A minibinder against a Haladaptatus universal stress protein

The starting design is a 64-residue minibinder that lays its sixth strand along the C-terminal strand of its target, a nucleotide-binding universal stress protein of the UspA family from Haladaptatus. No experimental measurements are used here, so every structure and binding effect is a computational prediction.

Target: MTRRLLIAVDDSEPARKAVEHVLRLFPKDTIVALHVTDPLGESYGERDDSPEIFDWVRERADEHGATVETVTESGDTAETVVQFSDENDIDQLFVGSHGRSGVSRILLGSVAETLVRNSPVPVTVVR

Starting design: MRRLVVRDEDGNTLFEVDLDRLSVVVGPYPNFEIRPSPDDPDLVEVIYRDADGNEVTTFFPKLR

Modelled complex:
């Protein structure tokens, strides 16, 4: 029985590490790559700029023989990830330790910390 | 029963952990650690390094 794994992604090195980790270790599971846009953030580029990370994710998935579904949602990142997980029967969450603007020395960015505290399923943080 | 299973690229089990008992079920791989989280003792952390050297921590929520 395959599991459903969710990777919360942005265009950051830790997120790319999380994707590679999942593809290497769990290529036979159902994998969902979720990108959440902030509706109050940058007006143009960042809302439309998900294709590059998803193109990369799909290329890496093909190389590992894995199947990845890519999804874009809008809202507060941590809340949206948790809600998506509940609605889509996700068994485990994966995140990078921080996003593009996070402070790595404190170990976790605010999204990762919020997910660890609030997720009903295991959360894996990749550094 | 909650379990964490990690395998190498060839499909060999590196380790398997029983998270309800905080014990190793299958574990030839020496580079992991299991502990209560320092910031929230209701969370259990399983820490290991993957093949690329990344530090990976899985946080398991308390029993329901």
């Amino acid at each position: 029985m395959t599991r459903r794994l969710l990777i919360a992604v942005d265009d950051s090195e830790p997120a790319r590490k999380a994707v590679e980790h999942v593809l290497r270790l769990f290529p036979k599971d159902t994998i969902v790559a979720l990108h959440v846009t902030d509706p109050l953030g940058e007006s143009y580029g960042e809302r439309d700029d998900s294709p590059e990370i998803f193109d990369w994710v799909r290329e890496r998935a093909d190389e590992h023989g894995a199947t990845v579904e890519t999804v874009t949602e809008s809202g507060d990142t941590a809340e949206t990830v948790v809600q998506f997980s509940d609605e889509n029967d996700i068994d485990q969450l994966f995140v990078g330790s921080h996003g593009r603007s996070g402070v790595s020395r404190i170990l976790l960015g605010s999204v990762a910390e919020t997910l660890v505290r609030n997720s009903p399923v295991p959360v894996t943080v990749v550094r | 029963m909650r379990r964490l299973v990690v395998r190498d690229e060839d499909g060999n089990t590196l380790f398997e952990v029983d998270l309800d008992r905080l014990s190793v079920v299958v574990g030839p791989y020496p580079n992991f650690e299991i502990r209560p989280s320092p910031d929230d003792p209701d969370l259990v952390e399983v820490i290991y390094r993957d093949a690329d050297g990344n530090e990976v921590t899985t946080f398991f929520p308390k029993l329901r």

The binder's Glu55, Thr57 and Phe59 pair through their backbones with the target's Arg127, Val125 and Val123, and Glu55 also forms a salt bridge with Arg127. Along that strand, Val56 lies against the target's His21 and Val126, Phe59 against Val116 and Val125, and Phe60 against Pro122. Beside it, the binder's Tyr48 and Asp50 hydrogen-bond to His21 on a target helix, while Asp52 pairs with Arg24. Each trial edits the best design so far, the reference, which changes only when a variant improves on it.

The first trial, E9S, is predicted to be favorable. The binder's Glu9, in a loop, only grazes the target's Arg24. Ser9 settles against the target loop that follows, pairing backbones with Leu25 and hydrogen-bonding to Asp29 and the main chain of Phe26 and Lys28. Nearby, the binder's Arg7, Asp10 and Leu14 engage the target's Arg3, Lys28 and Leu25, respectively, although the Tyr48 hydrogen bond and Glu55 salt bridge disappear. A small hydroxyl side chain seems to let the two loops close together. This variant becomes the reference.

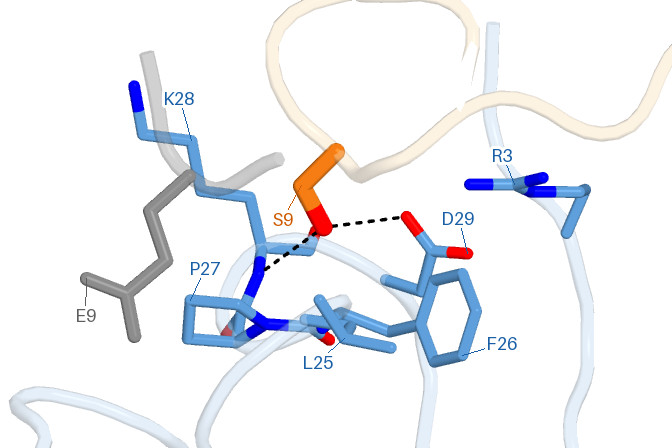
E9S beside the target's Leu25 to Asp29, with the old binder laid onto the new pose, the old side chain gray, the new one orange and target residues blue. The close-ups each come from a single predicted structure, whose polar contacts are dashed; the text goes by what most predictions agree on, which may be fewer bonds.

One would expect the next variant, I34V, to bind just as tightly as the reference. Neither side chain, on the binder's fourth strand, makes steady contact with the target, so losing a methyl group there apparently matters little. The edit is not kept.

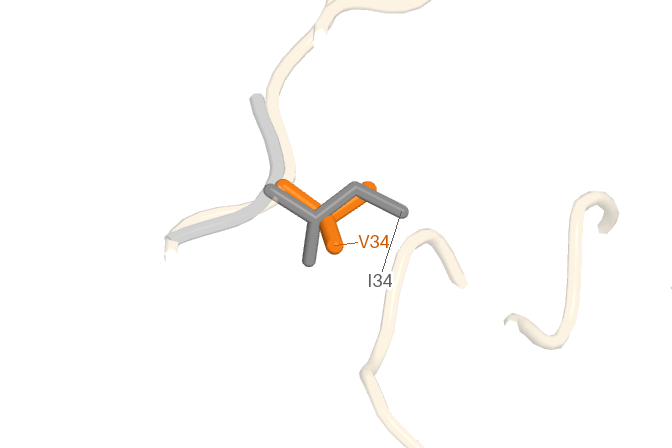
I34V, with no target residue close enough to draw.

Given L43I, Y48A and F59N, the variant is expected to fall far short of the reference. It has no reliable pose, so only the old contacts can guide us. Leu43 brushes the target's Val116, Tyr48 rests on His21, and Phe59 covers Val116 and Val125. Removing both rings probably strips away much nonpolar contact, though the edits cannot be separated.

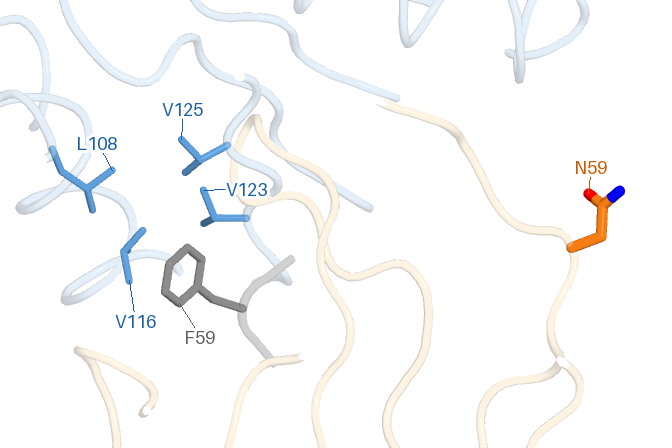
F59N near the target's Val116, Val123 and Val125, with the variant laid onto the earlier design's pose.

With Y29V, A51G and D52Q, predicted affinity is diminished, and again the placement is uncertain. All three are binder loop positions. Tyr29 and Ala51 only skim the target's Leu25 and Arg24, but Asp52 makes a salt bridge to Arg24 that neutral glutamine cannot reproduce. That loss may contribute, as may extra flexibility from glycine.

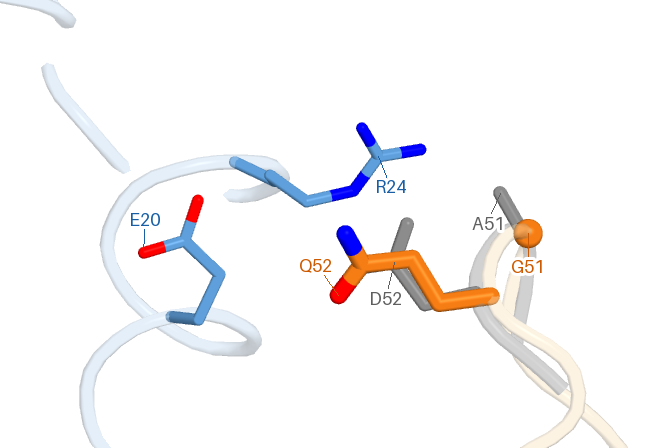
D52Q and A51G near the target's Glu20 and Arg24.

The variant carrying D10R, R49L and F59Q performs far worse than the reference in the model, which cannot place it with confidence. Arg49 has no steady target contact to lose. However, D10R puts a positive charge where the binder paired with the target's Lys28, and F59Q offers a polar amide to a patch of valines. Either could be costly.

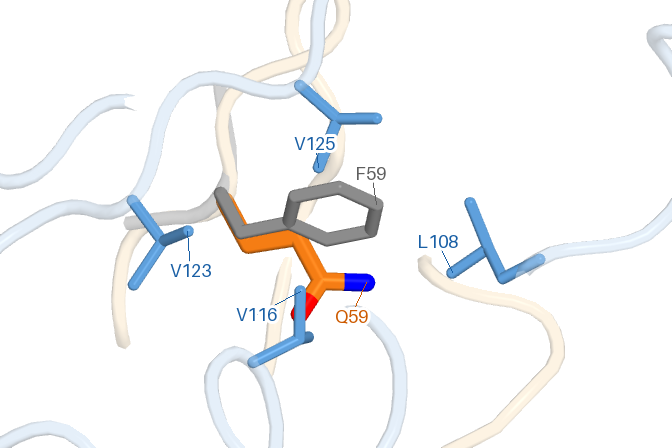
F59Q near the target's Val116, Val123 and Val125, with the variant laid onto the earlier design's pose.

With V6Q, I34V and L63R together, computed affinity seems higher. On the binder's first strand, Val6 makes no steady contact, whereas the longer, polar Gln6 hydrogen-bonds to the target's Gln92. The bond from Tyr48 to His21 also returns. Positions 34 and 63 stay clear of the target, so Gln6 is the most visible explanation, without being proven. All three edits are carried forward.

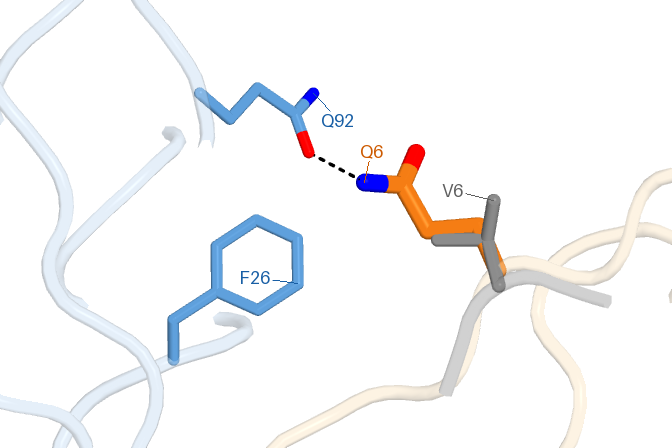
V6Q with the target's Phe26 and Gln92.

The combination of Q6V, R35Y and V56I is predicted to be unfavorable. Valine at binder position 6 gives up the bond to Gln92, position 35 remains out of contact, and Ile56 touches the target's His21 and Val126 just as valine does. Tyr48 also leaves His21, and Ser9 loses its bond to Asp29. This fits a useful role for Gln6, though the bulkier Ile56 might also disturb its neighbors.

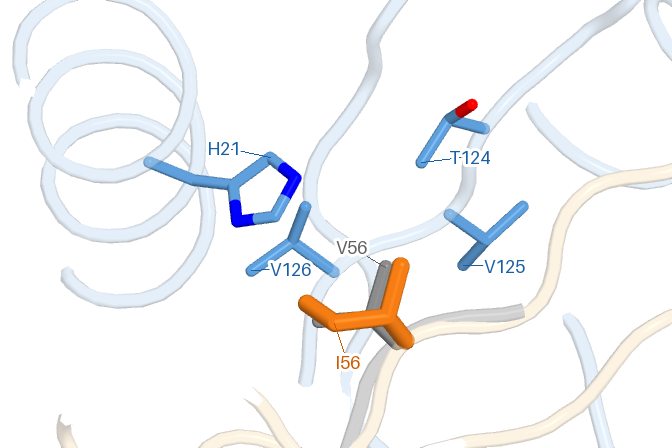
V56I among the target's His21, Thr124, Val125 and Val126.

The A51E variant should, by prediction, bind about as tightly as the reference. Glu51 turns a glancing contact with the target's Arg24 into a salt bridge. The binder's Asp52 already serves that arginine, which may be why another acid adds nothing evident. Ala51 stays.

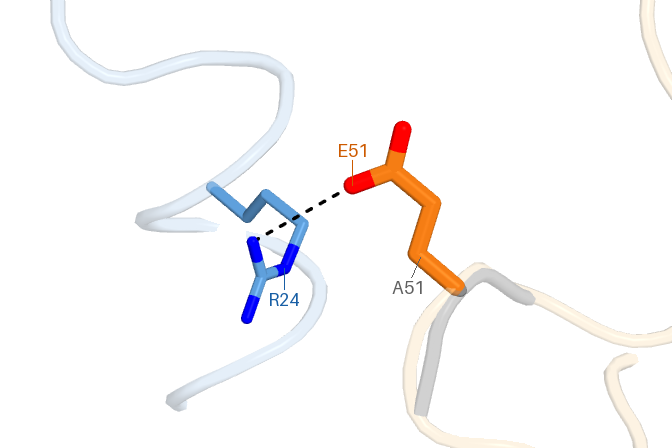
A51E beside the target's Arg24.

Given L4E, S23E and F32I, the variant is expected to surpass the reference. None of these binder positions touches the target steadily, before or after, and the only gain is that Gln6 now leans against the target's Phe26. The contacts do not really explain the result, but all three edits join the reference.

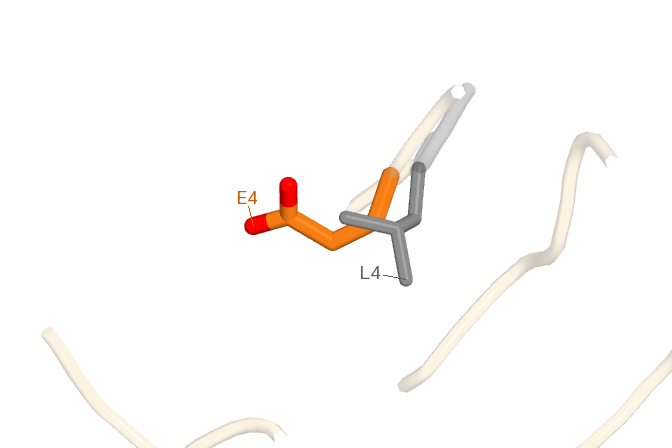
L4E, with no target residue near enough to be shown.

With T57S, predicted affinity is retained. Ser57 keeps the backbone pairing with the target's Val125 and adds a hydrogen bond to Arg127, while the binder's Asp39 comes near the like-charged Glu113 of the target. These may offset each other, or both may be minor. Thr57 stays.

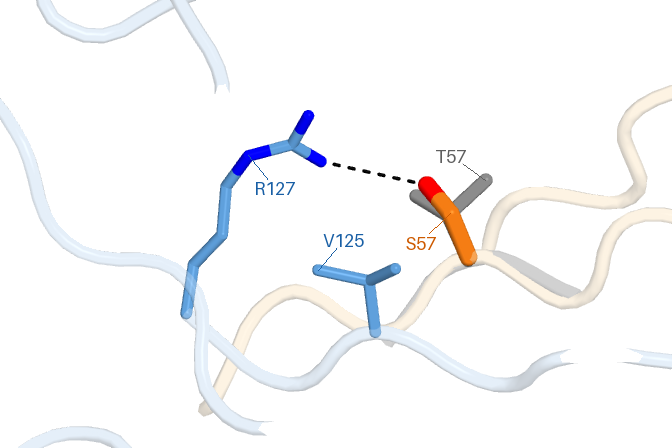
T57S with the target's Val125 and Arg127.

In the model, the variant with V25I, P28K and E55R performs better than the reference. The binder's Ile25 makes no steady contact, and its new Lys28 just reaches the target's Leu25, from which Asp8 withdraws. Arg55, like the glutamate before it, pairs backbones with the target's Arg127 and rests against it, but now brings two positive charges together. The contacts offer no clear reason for the gain, and Arg55 may simply be tolerated. This becomes the reference.

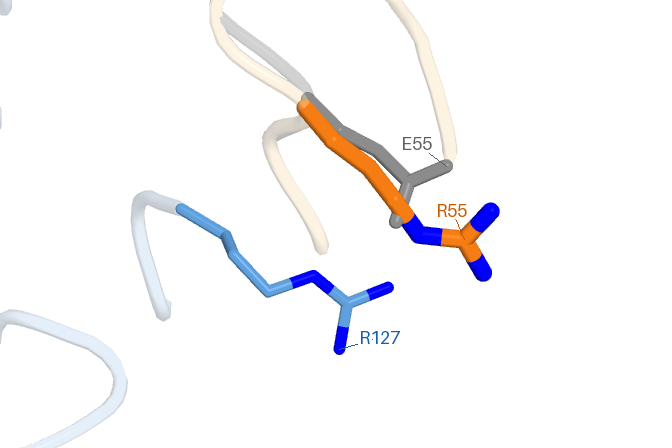
E55R next to the target's Arg127.

With S9E, computed affinity appears far lower. Glu9 keeps the backbone bond to the target's Leu25 but loses serine's hydrogen bonds to Phe26, Lys28 and Asp29. The binder's Arg7 and Asp10 also release the target's Arg3 and Lys28. This single edit confirms how much the prediction depends on Ser9, presumably because glutamate is too long for the site and brings negative charge near Asp29.

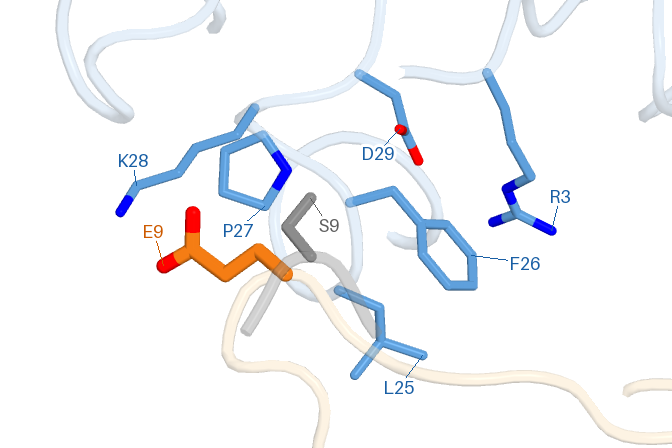
S9E against the target's Arg3 and Leu25 to Asp29.

Together, S9G, N54G and F60S are predicted to be strongly unfavorable. Gly9 retains only the backbone bond to the target's Leu25, suggesting that smallness without a hydroxyl is not enough. Gly54 gives up asparagine's contacts with the target's Lys17 and Val126, and Ser60 leaves Pro122 uncovered. The binder's Asp40 also loses a salt bridge to Arg117, and Asp50 its bond to His21, so the damage is widely spread.

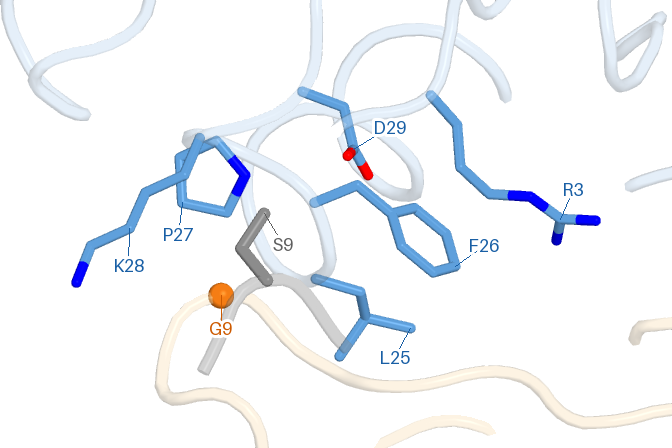
S9G beside the target loop from Leu25 to Asp29.

One would expect the variant with Y48F, V56M and F59L to bind far more weakly than the reference. Lacking the hydroxyl, Phe48 cannot hydrogen-bond to the target's His21 and hardly meets it. Leu59 keeps its backbone pairing and the contact with Val116 but no longer reaches Val125. Met56 extends to Thr124 and Val126, while the binder's Asn54 loses Val126. Preserving hydrophobic character is evidently not sufficient across this set.

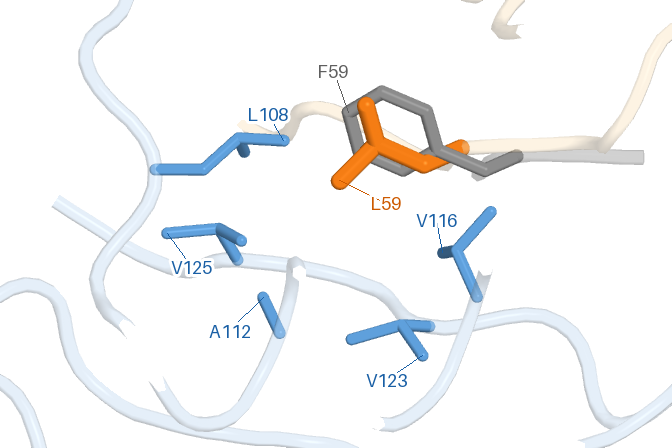
F59L among the target's Val116, Val123 and Val125.

Given S9F, R55H and V56E, the variant is expected to fall well below the reference. Phe9 lacks serine's side-chain hydrogen bonds, and the binder's Arg7 and Asp10 again lose their partners. His55 eases the charge opposition with the target's Arg127, and Glu56 gains a hydrogen bond to His21 as Tyr48 loses its own. The resemblance to S9E makes position 9 the leading suspect.

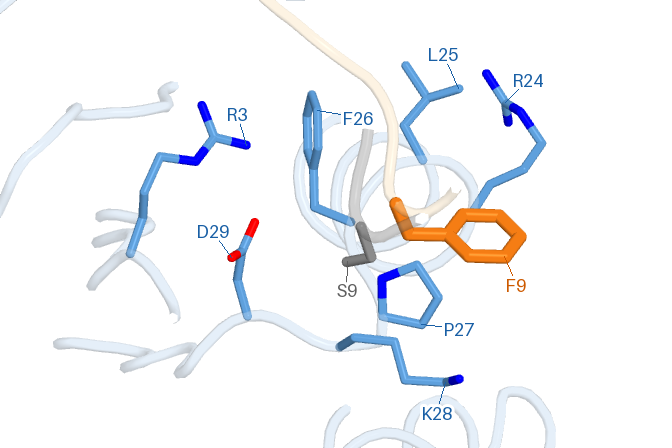
S9F beside the target's Arg3 and Arg24 to Asp29.

With R7L, D8R and F59L, predicted affinity is reduced. Leu7 preserves the bond to the target's Arg3, since it runs through the backbone, and Arg8 makes fuller contact with Leu25 than aspartate does. But the binder's Asp10 loses its salt bridge, Leu14 leaves the target's Phe26, and Leu59 again misses Val125. Both the disturbed loop and the missing ring could contribute.

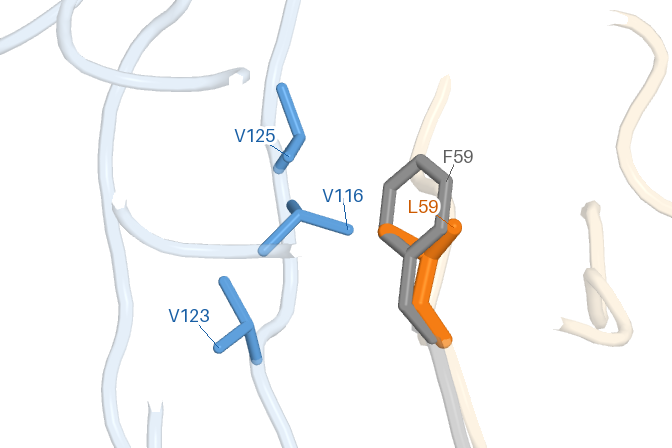
F59L with the target's Val116, Val123 and Val125.

The variant with D39N, D40N and L43I performs on par with the reference in the model. Asn39 loses a faint contact with the target's Arg117 and Asn40 gives up the salt bridge to it, while Ile43 sits more closely against Val116. Either the salt bridge is worth little or the closer fit compensates. The edits are not kept.

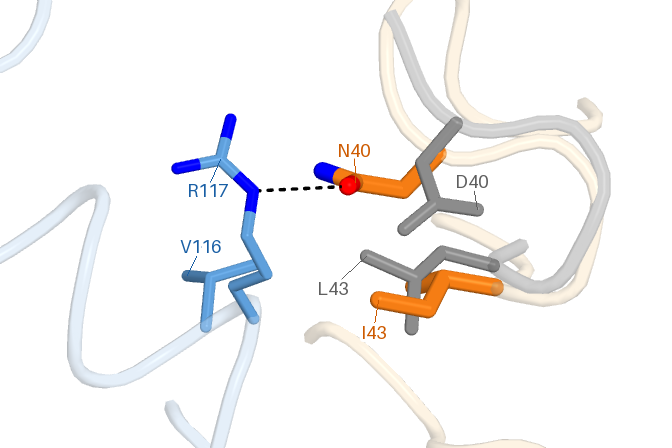
L43I and D40N near the target's Val116 and Arg117.

With S9E, Y48A and R55E, predicted affinity seems much lower. Glu9 now touches only the target's Pro27, and Ala48 loses His21 altogether. Glu55 keeps the backbone pairing with Arg127 but forms no salt bridge, although the binder's Thr57 gains a hydrogen bond there. Since S9E alone is so costly, this says little about the other two edits.

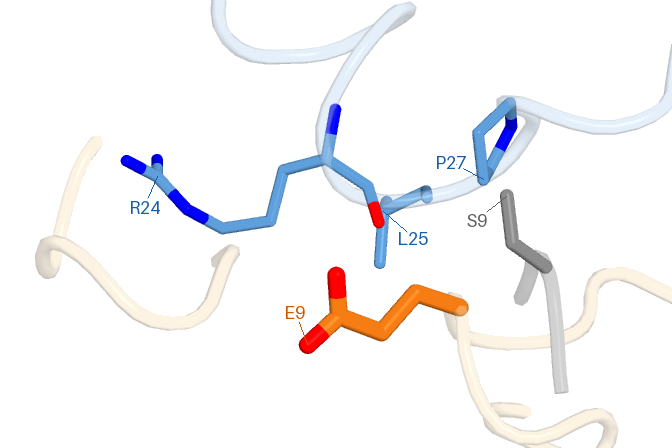
S9E near the target's Arg24, Leu25 and Pro27, with the old binder laid onto the new pose.

The best design overall is therefore the reference reached with V25I, P28K and E55R, which also carries L4E, V6Q, E9S, S23E, F32I, I34V and L63R. It is predicted to bind far better than the start, with a confidently modelled interface.

Final design: MRREVQRDSDGNTLFEVDLDRLEVIVGKYPNIEVRPSPDDPDLVEVIYRDADGNRVTTFFPKRR

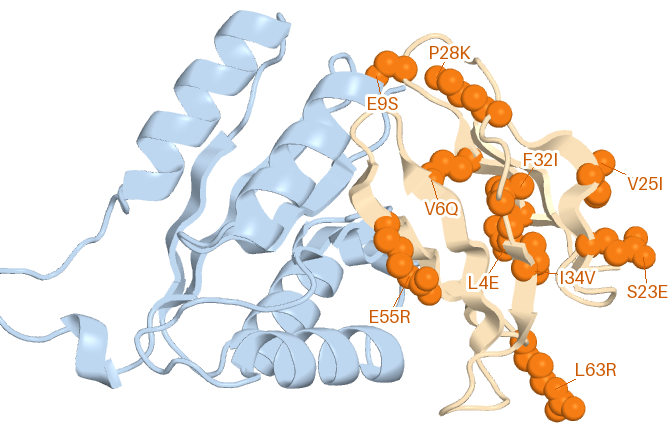
The final complex, with the target pale blue, the binder pale orange and side chains that differ from the start as orange spheres.

For this target, the predictions favor a binder strand paired with Val123, Val125 and Arg127, together with a loop fitted against Leu25 to Asp29. The best-supported requirement is a small hydrogen-bonding side chain, serine, at binder position 9. Evidence from combined edits also favors phenylalanine at 59 over the target's valines, phenylalanine at 60 against Pro122, tyrosine at 48 alongside Asp50 for His21, glutamine at 6 for Gln92, and acids at 10 and 52 for the target's Lys28 and Arg24. The predictions argue against glutamate at 9 and, less directly, against glycine or a bulky ring there, smaller or polar residues at 59, and loss of the Tyr48 hydroxyl. An extra salt bridge to Arg24 brings no evident predicted gain, so close fit appears to matter more than matching every charge.